Client: My target is an HD domain-containing protein from a Hydrogenedentes bacterium: MSDSSGRSDSSGPRPYSPRIVEAFAFSHGIHANHTRKGSGVPYITHVMSVAAIVGEHGGDEDTFIAALLHDAVEDGDGYATLEKVRAQFGARVADMVEACSDAFEKPKPKWRERKEQFIESMRSAAPEVKLIVAADKLHNLCATIGDYEAIGEEVWLRFTGRREGTLWYYATITQALANGWEHPLVDDLTASLETLHAACTRR

The starting nanobody is: QVQLQESGGGLVQAGGSLRLSCAVSGITDNAYWLYWYRQAPGKQRELVAIIYTSSYIIYADSAKGRFTISRDNTKNTVYLQMDNLKPEDTAVYYCNALYKSKNYWGQGTQVTVSS

Folding the sequences together gives this model.
């Protein structure tokens, strides 16, 4: 959607409206007491970083807002939170947030099954959803590289899939994102995976 | 341009072995990620193994201990050695290369494991 769909091409990119202030406030309300696993860093820094990457790659306002809110369903009250997003930010934003979530069901499928289902959904996801998910995975992967450099193999205890499952997930979702979507973030993801793996094998 | 061609499929008895090959043309710098996928009739495609370098290899749980992925950069070919085959391994096997943000797929090779 960073393309010029729905706007005059004789003008530059549209600036973001005050709706993004409302989205920051909503995201803060969800994540106020949340921190990133293991580091204690306020969780909002993650969603802000993801949104920034999306914006730098030409994401339109709805896509930027969806990036700020992409974890709101999983970290909030599920479908109830999704309906609040729809009411406040519209159906397009809510649909993108829903597409970025890997499970709503109770009980949740097991970790490997959830990730396999999510990977499969990314093969045919809309470009805007792929942009958000690629940005999310890039931010997480870069954080993991830094954490590995600091604490070594202990970092894997923070992930359900441990080392092997985590590397599997990132390599496979990167391939799925690249299905029908030729984007520089795919190169960034593969380069980051190579960096992480090289660090793991150097000792 | 970039093309992938699988070979080595066929009919084999349970407990037997096959070696699949994926010949890659149009990439000369060896900087591609190669994935083996398989798809049985009526099922979703599933990952079997991934290779980037000889030291960067990932297997799906169903493949561990039975399948070995390797690559020969002088022939620009990636292999999947499949040992102790089971009827559940029956599928069309596809290779996929991720290179410069683009996926390239072969046409697939049939593996049939009879009980």
């Amino acid at each position: 959607m960073s393309d010029s769909s729905g706007r005059s091409d004789s003008s530059g990119p549209r600036p973001y409206s005050p709706r993004i202030v409302e989205a920051f406030a909503f995201s803060h309300g969800i994540h106020a007491n949340h921190t990133r696993k293991g580091s204690g860093v306020p969780y909002i820094t993650h969603v802000m970083s993801v949104a920034a990457i999306v914006g730098e790659h030409g994401g339109d306002e709805d896509t930027f807002i969806a990036a700020l809110l992409h974890d709101a369903v999983e970290d909030g009250d599920g479908y109830a939170t999704l309906e609040k997003v729809r009411a406040q930010f519209g159906a397009r934003v809510a649909d993108m947030v829903e597409a970025c979530s890997d499970a709503f069901e109770k009980p949740k499928p097991k970790w490997r099954e959830r990730k396999e289902q999510f990977i499969e959904s990314m093969r045919s996801a809309a470009p805007e959803v792929k942009l958000i998910v690629a940005a999310d995975k890039l931010h997480n992967l870069c954080a993991t590289i830094g954490d590995y450099e600091a604490i070594g193999e202990e970092v894997w205890l923070r992930f359900t899939g441990r080392r092997e499952g985590t590397l599997w997930y990132y390599a496979t979702i990167t391939q799925a994102l690249a299905n029908g979507w030729e984007h520089p973030l795919v190169d960034d993801l593969t380069a980051s995976l190579e960096t992480l793996h090289a660090a793991c094998t150097r000792r | 341009q970039v093309q992938l061609q699988e070979s080595g499929g066929g009919l084999v008895q349970a407990g037997g072995s096959l070696r699949l090959s994926c010949a890659v043309s149009g990439i000369t710098d060896n900087a591609y990620w190669l994935y083996w996928y398989r798809q049985a009739p009526g099922k979703q495609r599933e990952l079997v193994a991934i290779i980037y370098t000889s030291s960067y290899i990932i297997y799906a749980d169903s493949a561990k201990g039975r399948f070995t992925i390797s690559r020969d950069n002088t022939k620009n070919t990636v292999y999947l050695q499949m040992d102790n085959l089971k009827p559940e391994d029956t599928a069309v096997y596809y290779c996929n290369a991720l290179y410069k943000s683009k996926n390239y797929w072969g046409q697939g090779t049939q593996v049939t494991v009879s009980s």

How does it sit?

Consultant: Against a mostly helical surface. The binder's Y35, Y37, N96 and N103 surround target Q175, W33 and Y52 meet target E194, and CDR3 reaches target E182 to D187. Numbering is sequential along each chain; residues numbered above 115 here are always the target's. All structures and binding effects are computed predictions, not measurements.

Client: In CDR3, N96 packs on Q175. Would N96S make the complex more or less stable?

Consultant: More stable, by prediction. Serine hydrogen-bonds to Q175, probably because its short hydroxyl fits this spot well. This becomes the best design so far.

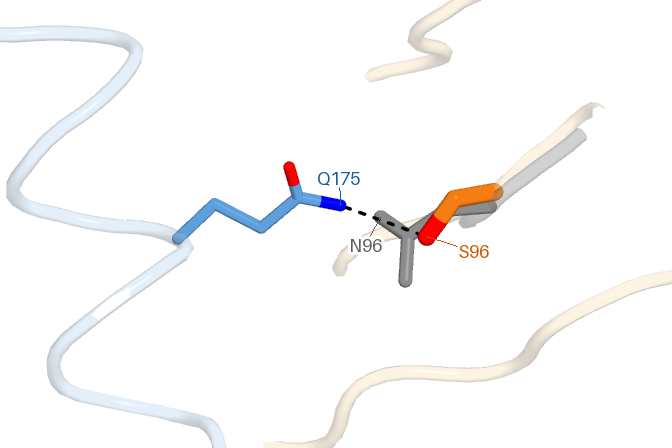
N96S beside Q175, with the old side chain gray, the new one orange and target residues blue. These views use one predicted model apiece and draw its polar contacts as dashes; only those that persist from model to model count as bonds in the text.

Client: L34 in CDR1 makes no steady target contact. What affinity change is expected for L34I?

Consultant: None to speak of. Isoleucine makes no steady contact either, and although W33 loses its hydrogen bond to E194, the variant holds level. L34 stays.

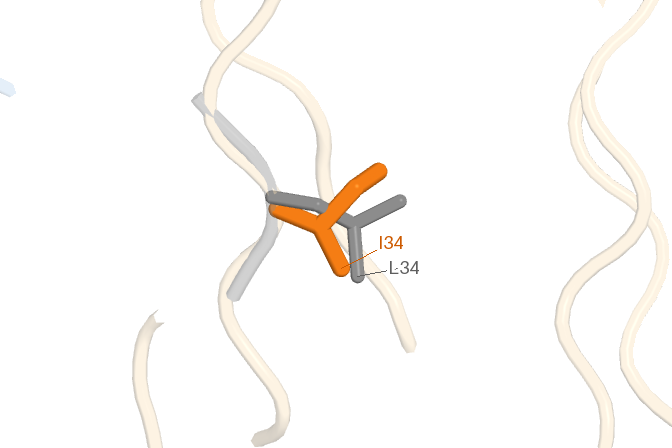
L34I, with no target residue close enough to draw.

Client: Y35 in CDR1 hydrogen-bonds to the A171 backbone and packs on A171 and Q175; Y52 in CDR2 bonds to and packs on E194. Is Y35R+Y52D tighter or looser than the best design so far?

Consultant: Far looser, by prediction, with no reliable pose. Aspartate may repel E194, and arginine may replace the ring's packing poorly, but their effects can't be separated.

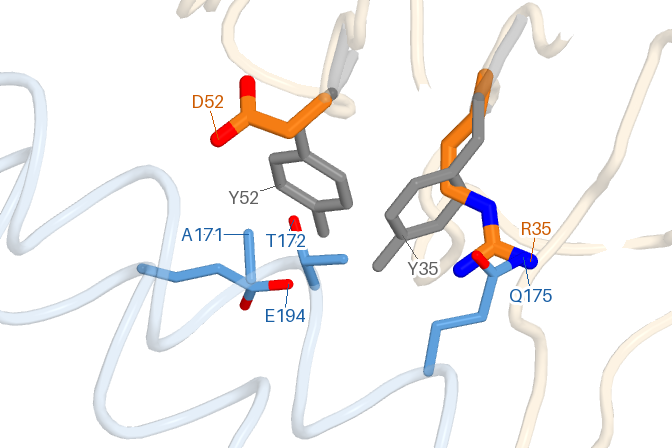
Y35R+Y52D overlaid on the earlier pose, near A171, T172, Q175 and E194.

Client: S55 in CDR2 hydrogen-bonds to H197. S101 in CDR3 bonds to H183 and D187 and packs on E182 and V186. Is S55G+S101A predicted to bind less well?

Consultant: No, comparable binding is predicted. Glycine lets go of H197, while alanine keeps V186 and the backbone bond to D187. Both hydroxyls seem dispensable, though shifted contacts at W33 and Y52 may compensate. Neither substitution is kept here.

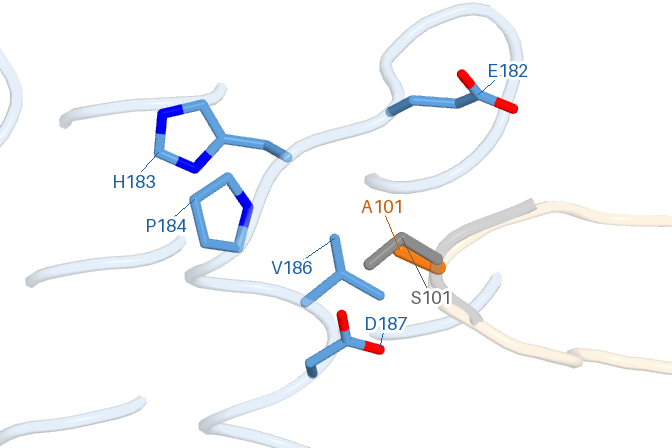
S101A near E182, H183, V186 and D187.

Client: N103 in CDR3 hydrogen-bonds to Q175 and packs on it and A178. Is predicted binding impaired by S101N+N103H, which also replaces that serine by D187?

Consultant: Yes, severely in the prediction, and no dependable pose emerges. Either larger side chain might crowd its site.

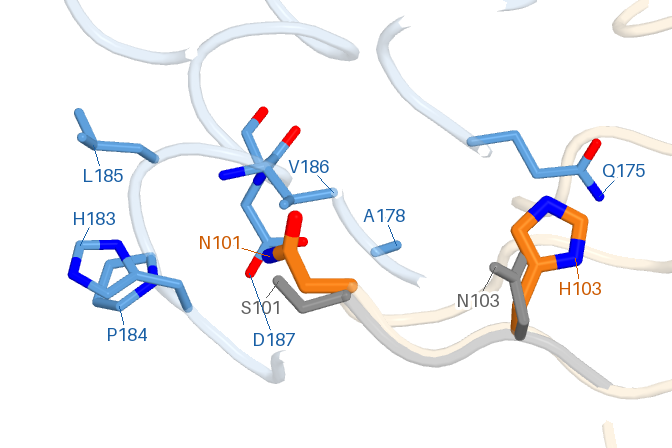
S101N+N103H overlaid on the earlier pose, near Q175, A178, H183 and D187.

Client: Y52 contacts E194, and I58 in CDR2 packs on L167 and W168. What does Y52S+I58N do to the interaction?

Consultant: It is predicted to tighten it. S52 still bonds to E194, and the binder's T53 and S54 now join in, while N58 keeps only W168. Removing the ring plausibly lets the loop close around the carboxylate. Both substitutions carry forward.

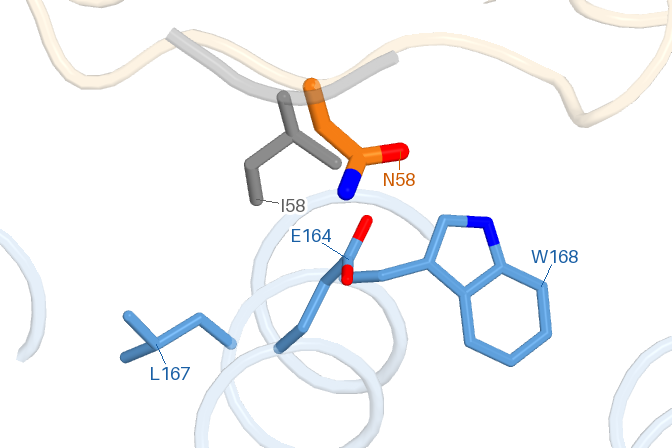
I58N near E164, L167 and W168.

Client: Y35 holds the A171 backbone, and S101 bonds to H183 and D187. With Y35T+S101W, is the complex more or less stable?

Consultant: Much less stable, as modelled. Threonine bonds to Q175 instead, and tryptophan spreads over E182 to D187, but Y37 and S96 lose their bonds to Q175. The added packing apparently can't offset that disruption.

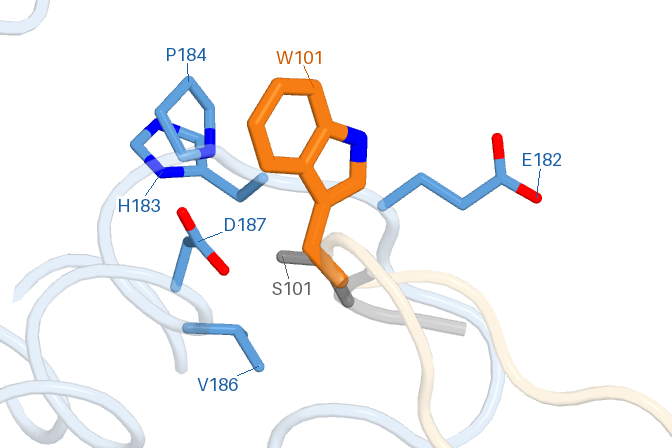
S101W against E182, H183, P184, V186 and D187.

Client: S52 hydrogen-bonds to E194, and S96 to Q175. What affinity change is expected for S52I+S96I?

Consultant: A decrease. I52 only grazes A171 and E194, I96 merely packs on Q175, and T53 and S54 release E194. Isoleucine can't replace a hydroxyl's hydrogen bond, which likely matters at these polar sites.

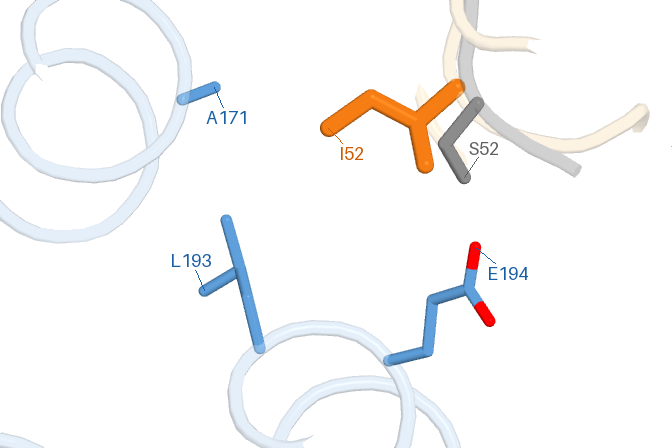
S52I near A171, L193 and E194.

Client: N58 packs on W168, and S101 still bonds to H183 and D187. Is N58I+S101A tighter or looser?

Consultant: Tighter, by prediction. The restored isoleucine covers both L167 and W168. Alanine keeps its packing and backbone bond to D187, and the binder's K102 gains a salt bridge with E182. Better hydrophobic coverage may help, though neither substitution is isolated. This is now the best design so far.

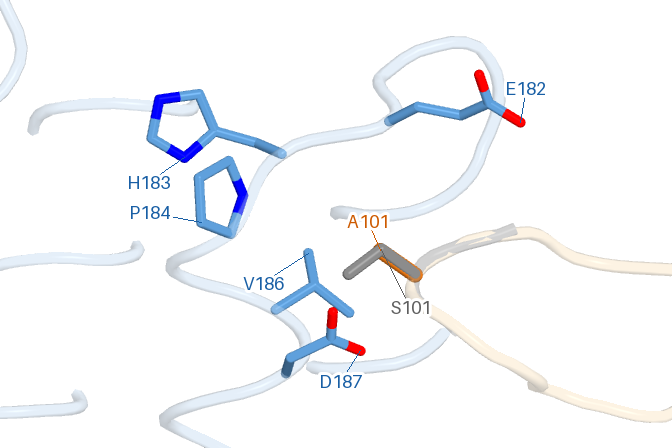
S101A beside E182, H183, V186 and D187.

Client: S54 in CDR2 bonds to E194 through backbone and side chain; L98 in CDR3 packs on V186. Is S54R+L98F expected to bind less well?

Consultant: Yes, much weaker binding is predicted. Arginine finds no steady partner, despite the nearby acid. Phenylalanine touches more of the target, but A101 loses its bond to D187 and T53 one to E194, suggesting that bulk displaces the loops.

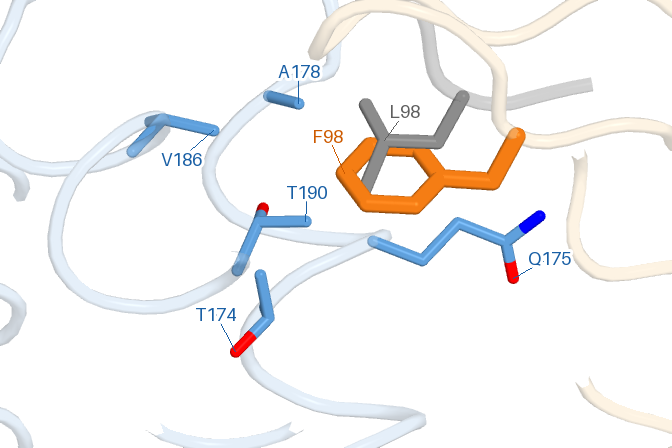
L98F among T174, Q175, A178, V186 and T190.

Client: S52 now only brushes E194 and H197, while N103 bonds to Q175. Is predicted binding impaired by S52Q+N103K?

Consultant: Yes, heavily, according to the prediction, which gives no trustworthy pose. Glutamine might crowd CDR2, or lysine might lose the Q175 bonds and bring positive charge near R123.

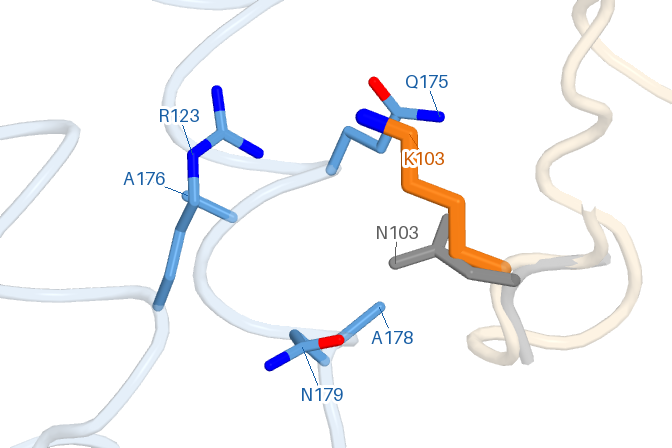
N103K overlaid on the earlier pose, near R123, Q175, A178 and N179.

Client: L98 rests on V186. What does L98Y do to the interaction?

Consultant: It loosens it greatly, as computed. Tyrosine packs on A178, V186 and T190 and bonds to D187, yet A101 comes off E182 and V186. As with phenylalanine, a ring seems too large to let the neighboring loop settle.

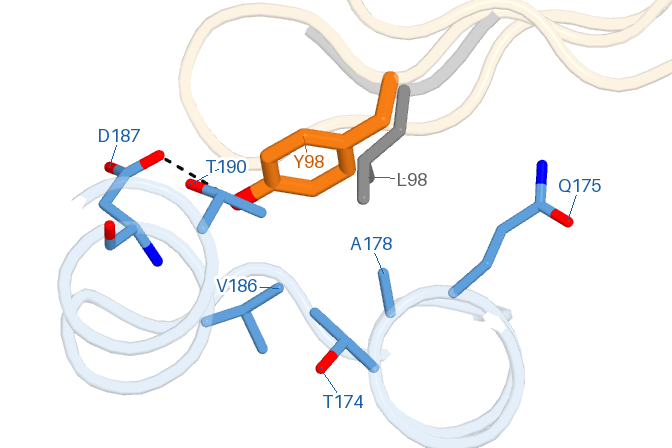
L98Y near A178, V186, D187 and T190.

Client: S54 bonds to E194, and S96 to Q175. Would S54N+S96F make the complex more or less stable?

Consultant: Less stable, by prediction. Asparagine bonds only to the E194 backbone, phenylalanine hardly reaches Q175, and the binder's R45 sits near the like-charged R123. Both polar anchors appear weakened.

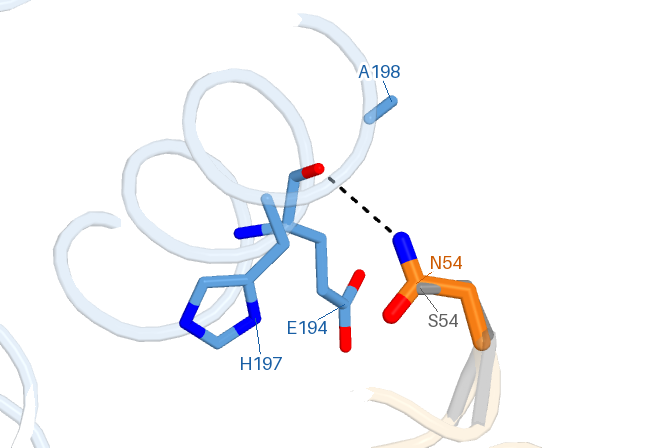
S54N near E194, H197 and A198.

Client: Y35 bonds to the A171 backbone, N103 to Q175, and both pack on Q175. What affinity change is expected for Y35N+N103D?

Consultant: A large decrease. N35 bonds to Q175, but D103 only packs on A178, and S96 loses its bond. Aspartate lacks asparagine's side-chain donor, and N35 lacks tyrosine's reach; either could be responsible.

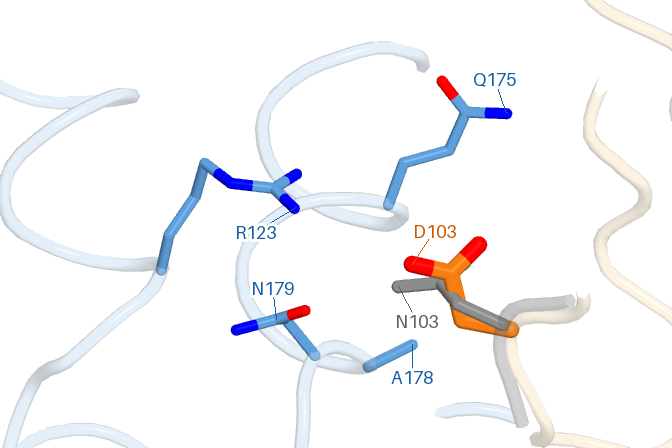
N103D near R123, Q175, A178 and N179.

Client: I58 packs on L167 and W168, and K100 in CDR3 grazes D187. Is I58L+K100R tighter or looser?

Consultant: Neither; predicted affinity matches the best design so far. Leucine keeps L167, and arginine likewise just skims D187. These conservative swaps seem tolerated, but aren't kept.

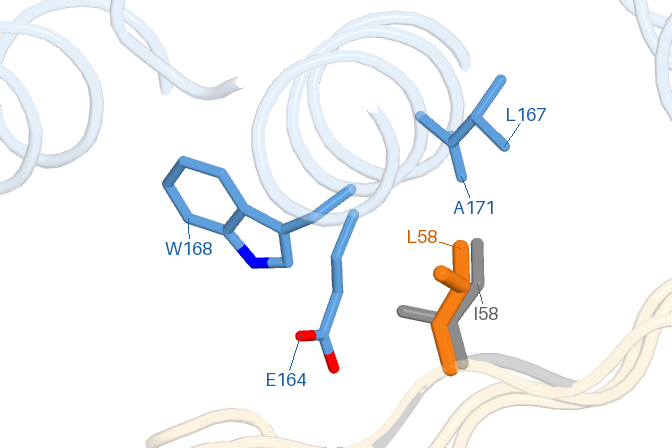
I58L near E164, L167, W168 and A171.

Client: S96 hydrogen-bonds to Q175. Is S96Y expected to bind less well?

Consultant: Yes, weaker binding is predicted. Tyrosine packs on Q175 without bonding, N103 shifts its backbone partner from Q175 to A178, and K102 loses its salt bridge. The ring probably nudges CDR3 out of place.

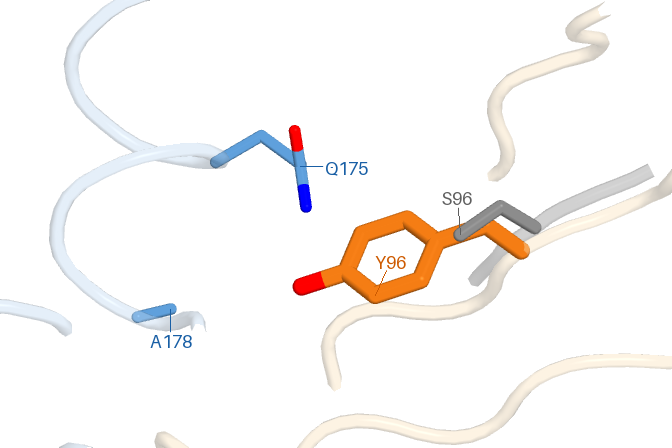
S96Y beside Q175 and A178.

Client: Which design is best overall?

Consultant: The one carrying Y52S+N96S+S101A, with I58 restored. It has a confidently modelled interface and is predicted to bind far better than the start: QVQLQESGGGLVQAGGSLRLSCAVSGITDNAYWLYWYRQAPGKQRELVAIISTSSYIIYADSAKGRFTISRDNTKNTVYLQMDNLKPEDTAVYYCSALYKAKNYWGQGTQVTVSS

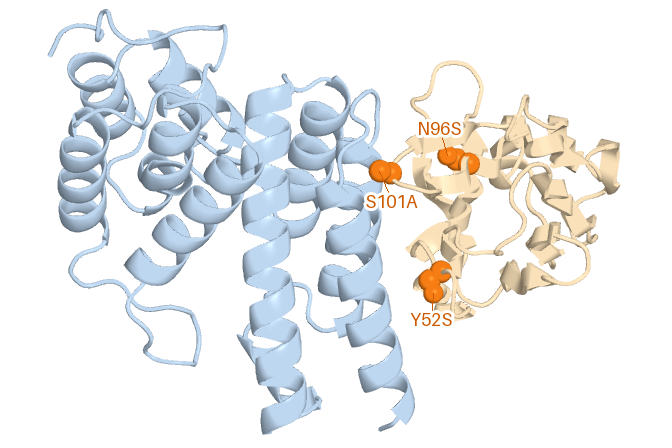
The final complex, with the target pale blue, the binder pale orange and side chains differing from the start as orange spheres.

Client: So what does this target want from a binder?

Consultant: The predictions favor two polar anchors. Target Q175 takes hydrogen bonds from Y37, S96 and N103, with Y35 packed alongside. Target E194 takes them from W33, T53 and S54, with a small serine nearby at 52. Around these, the favored design has aliphatic side chains at 58 against L167 and W168 and at 98 against V186, a small residue at 101, and lysines at 64 and 102 pairing with E164 and E182.

The predictions argue against bulk at 96 and rings at 98. Every variant that replaces Y35, S54 or N103, or enlarges 101, also fares worse, though always alongside a second substitution. Extra contacts seem of little use when they displace the ones already there.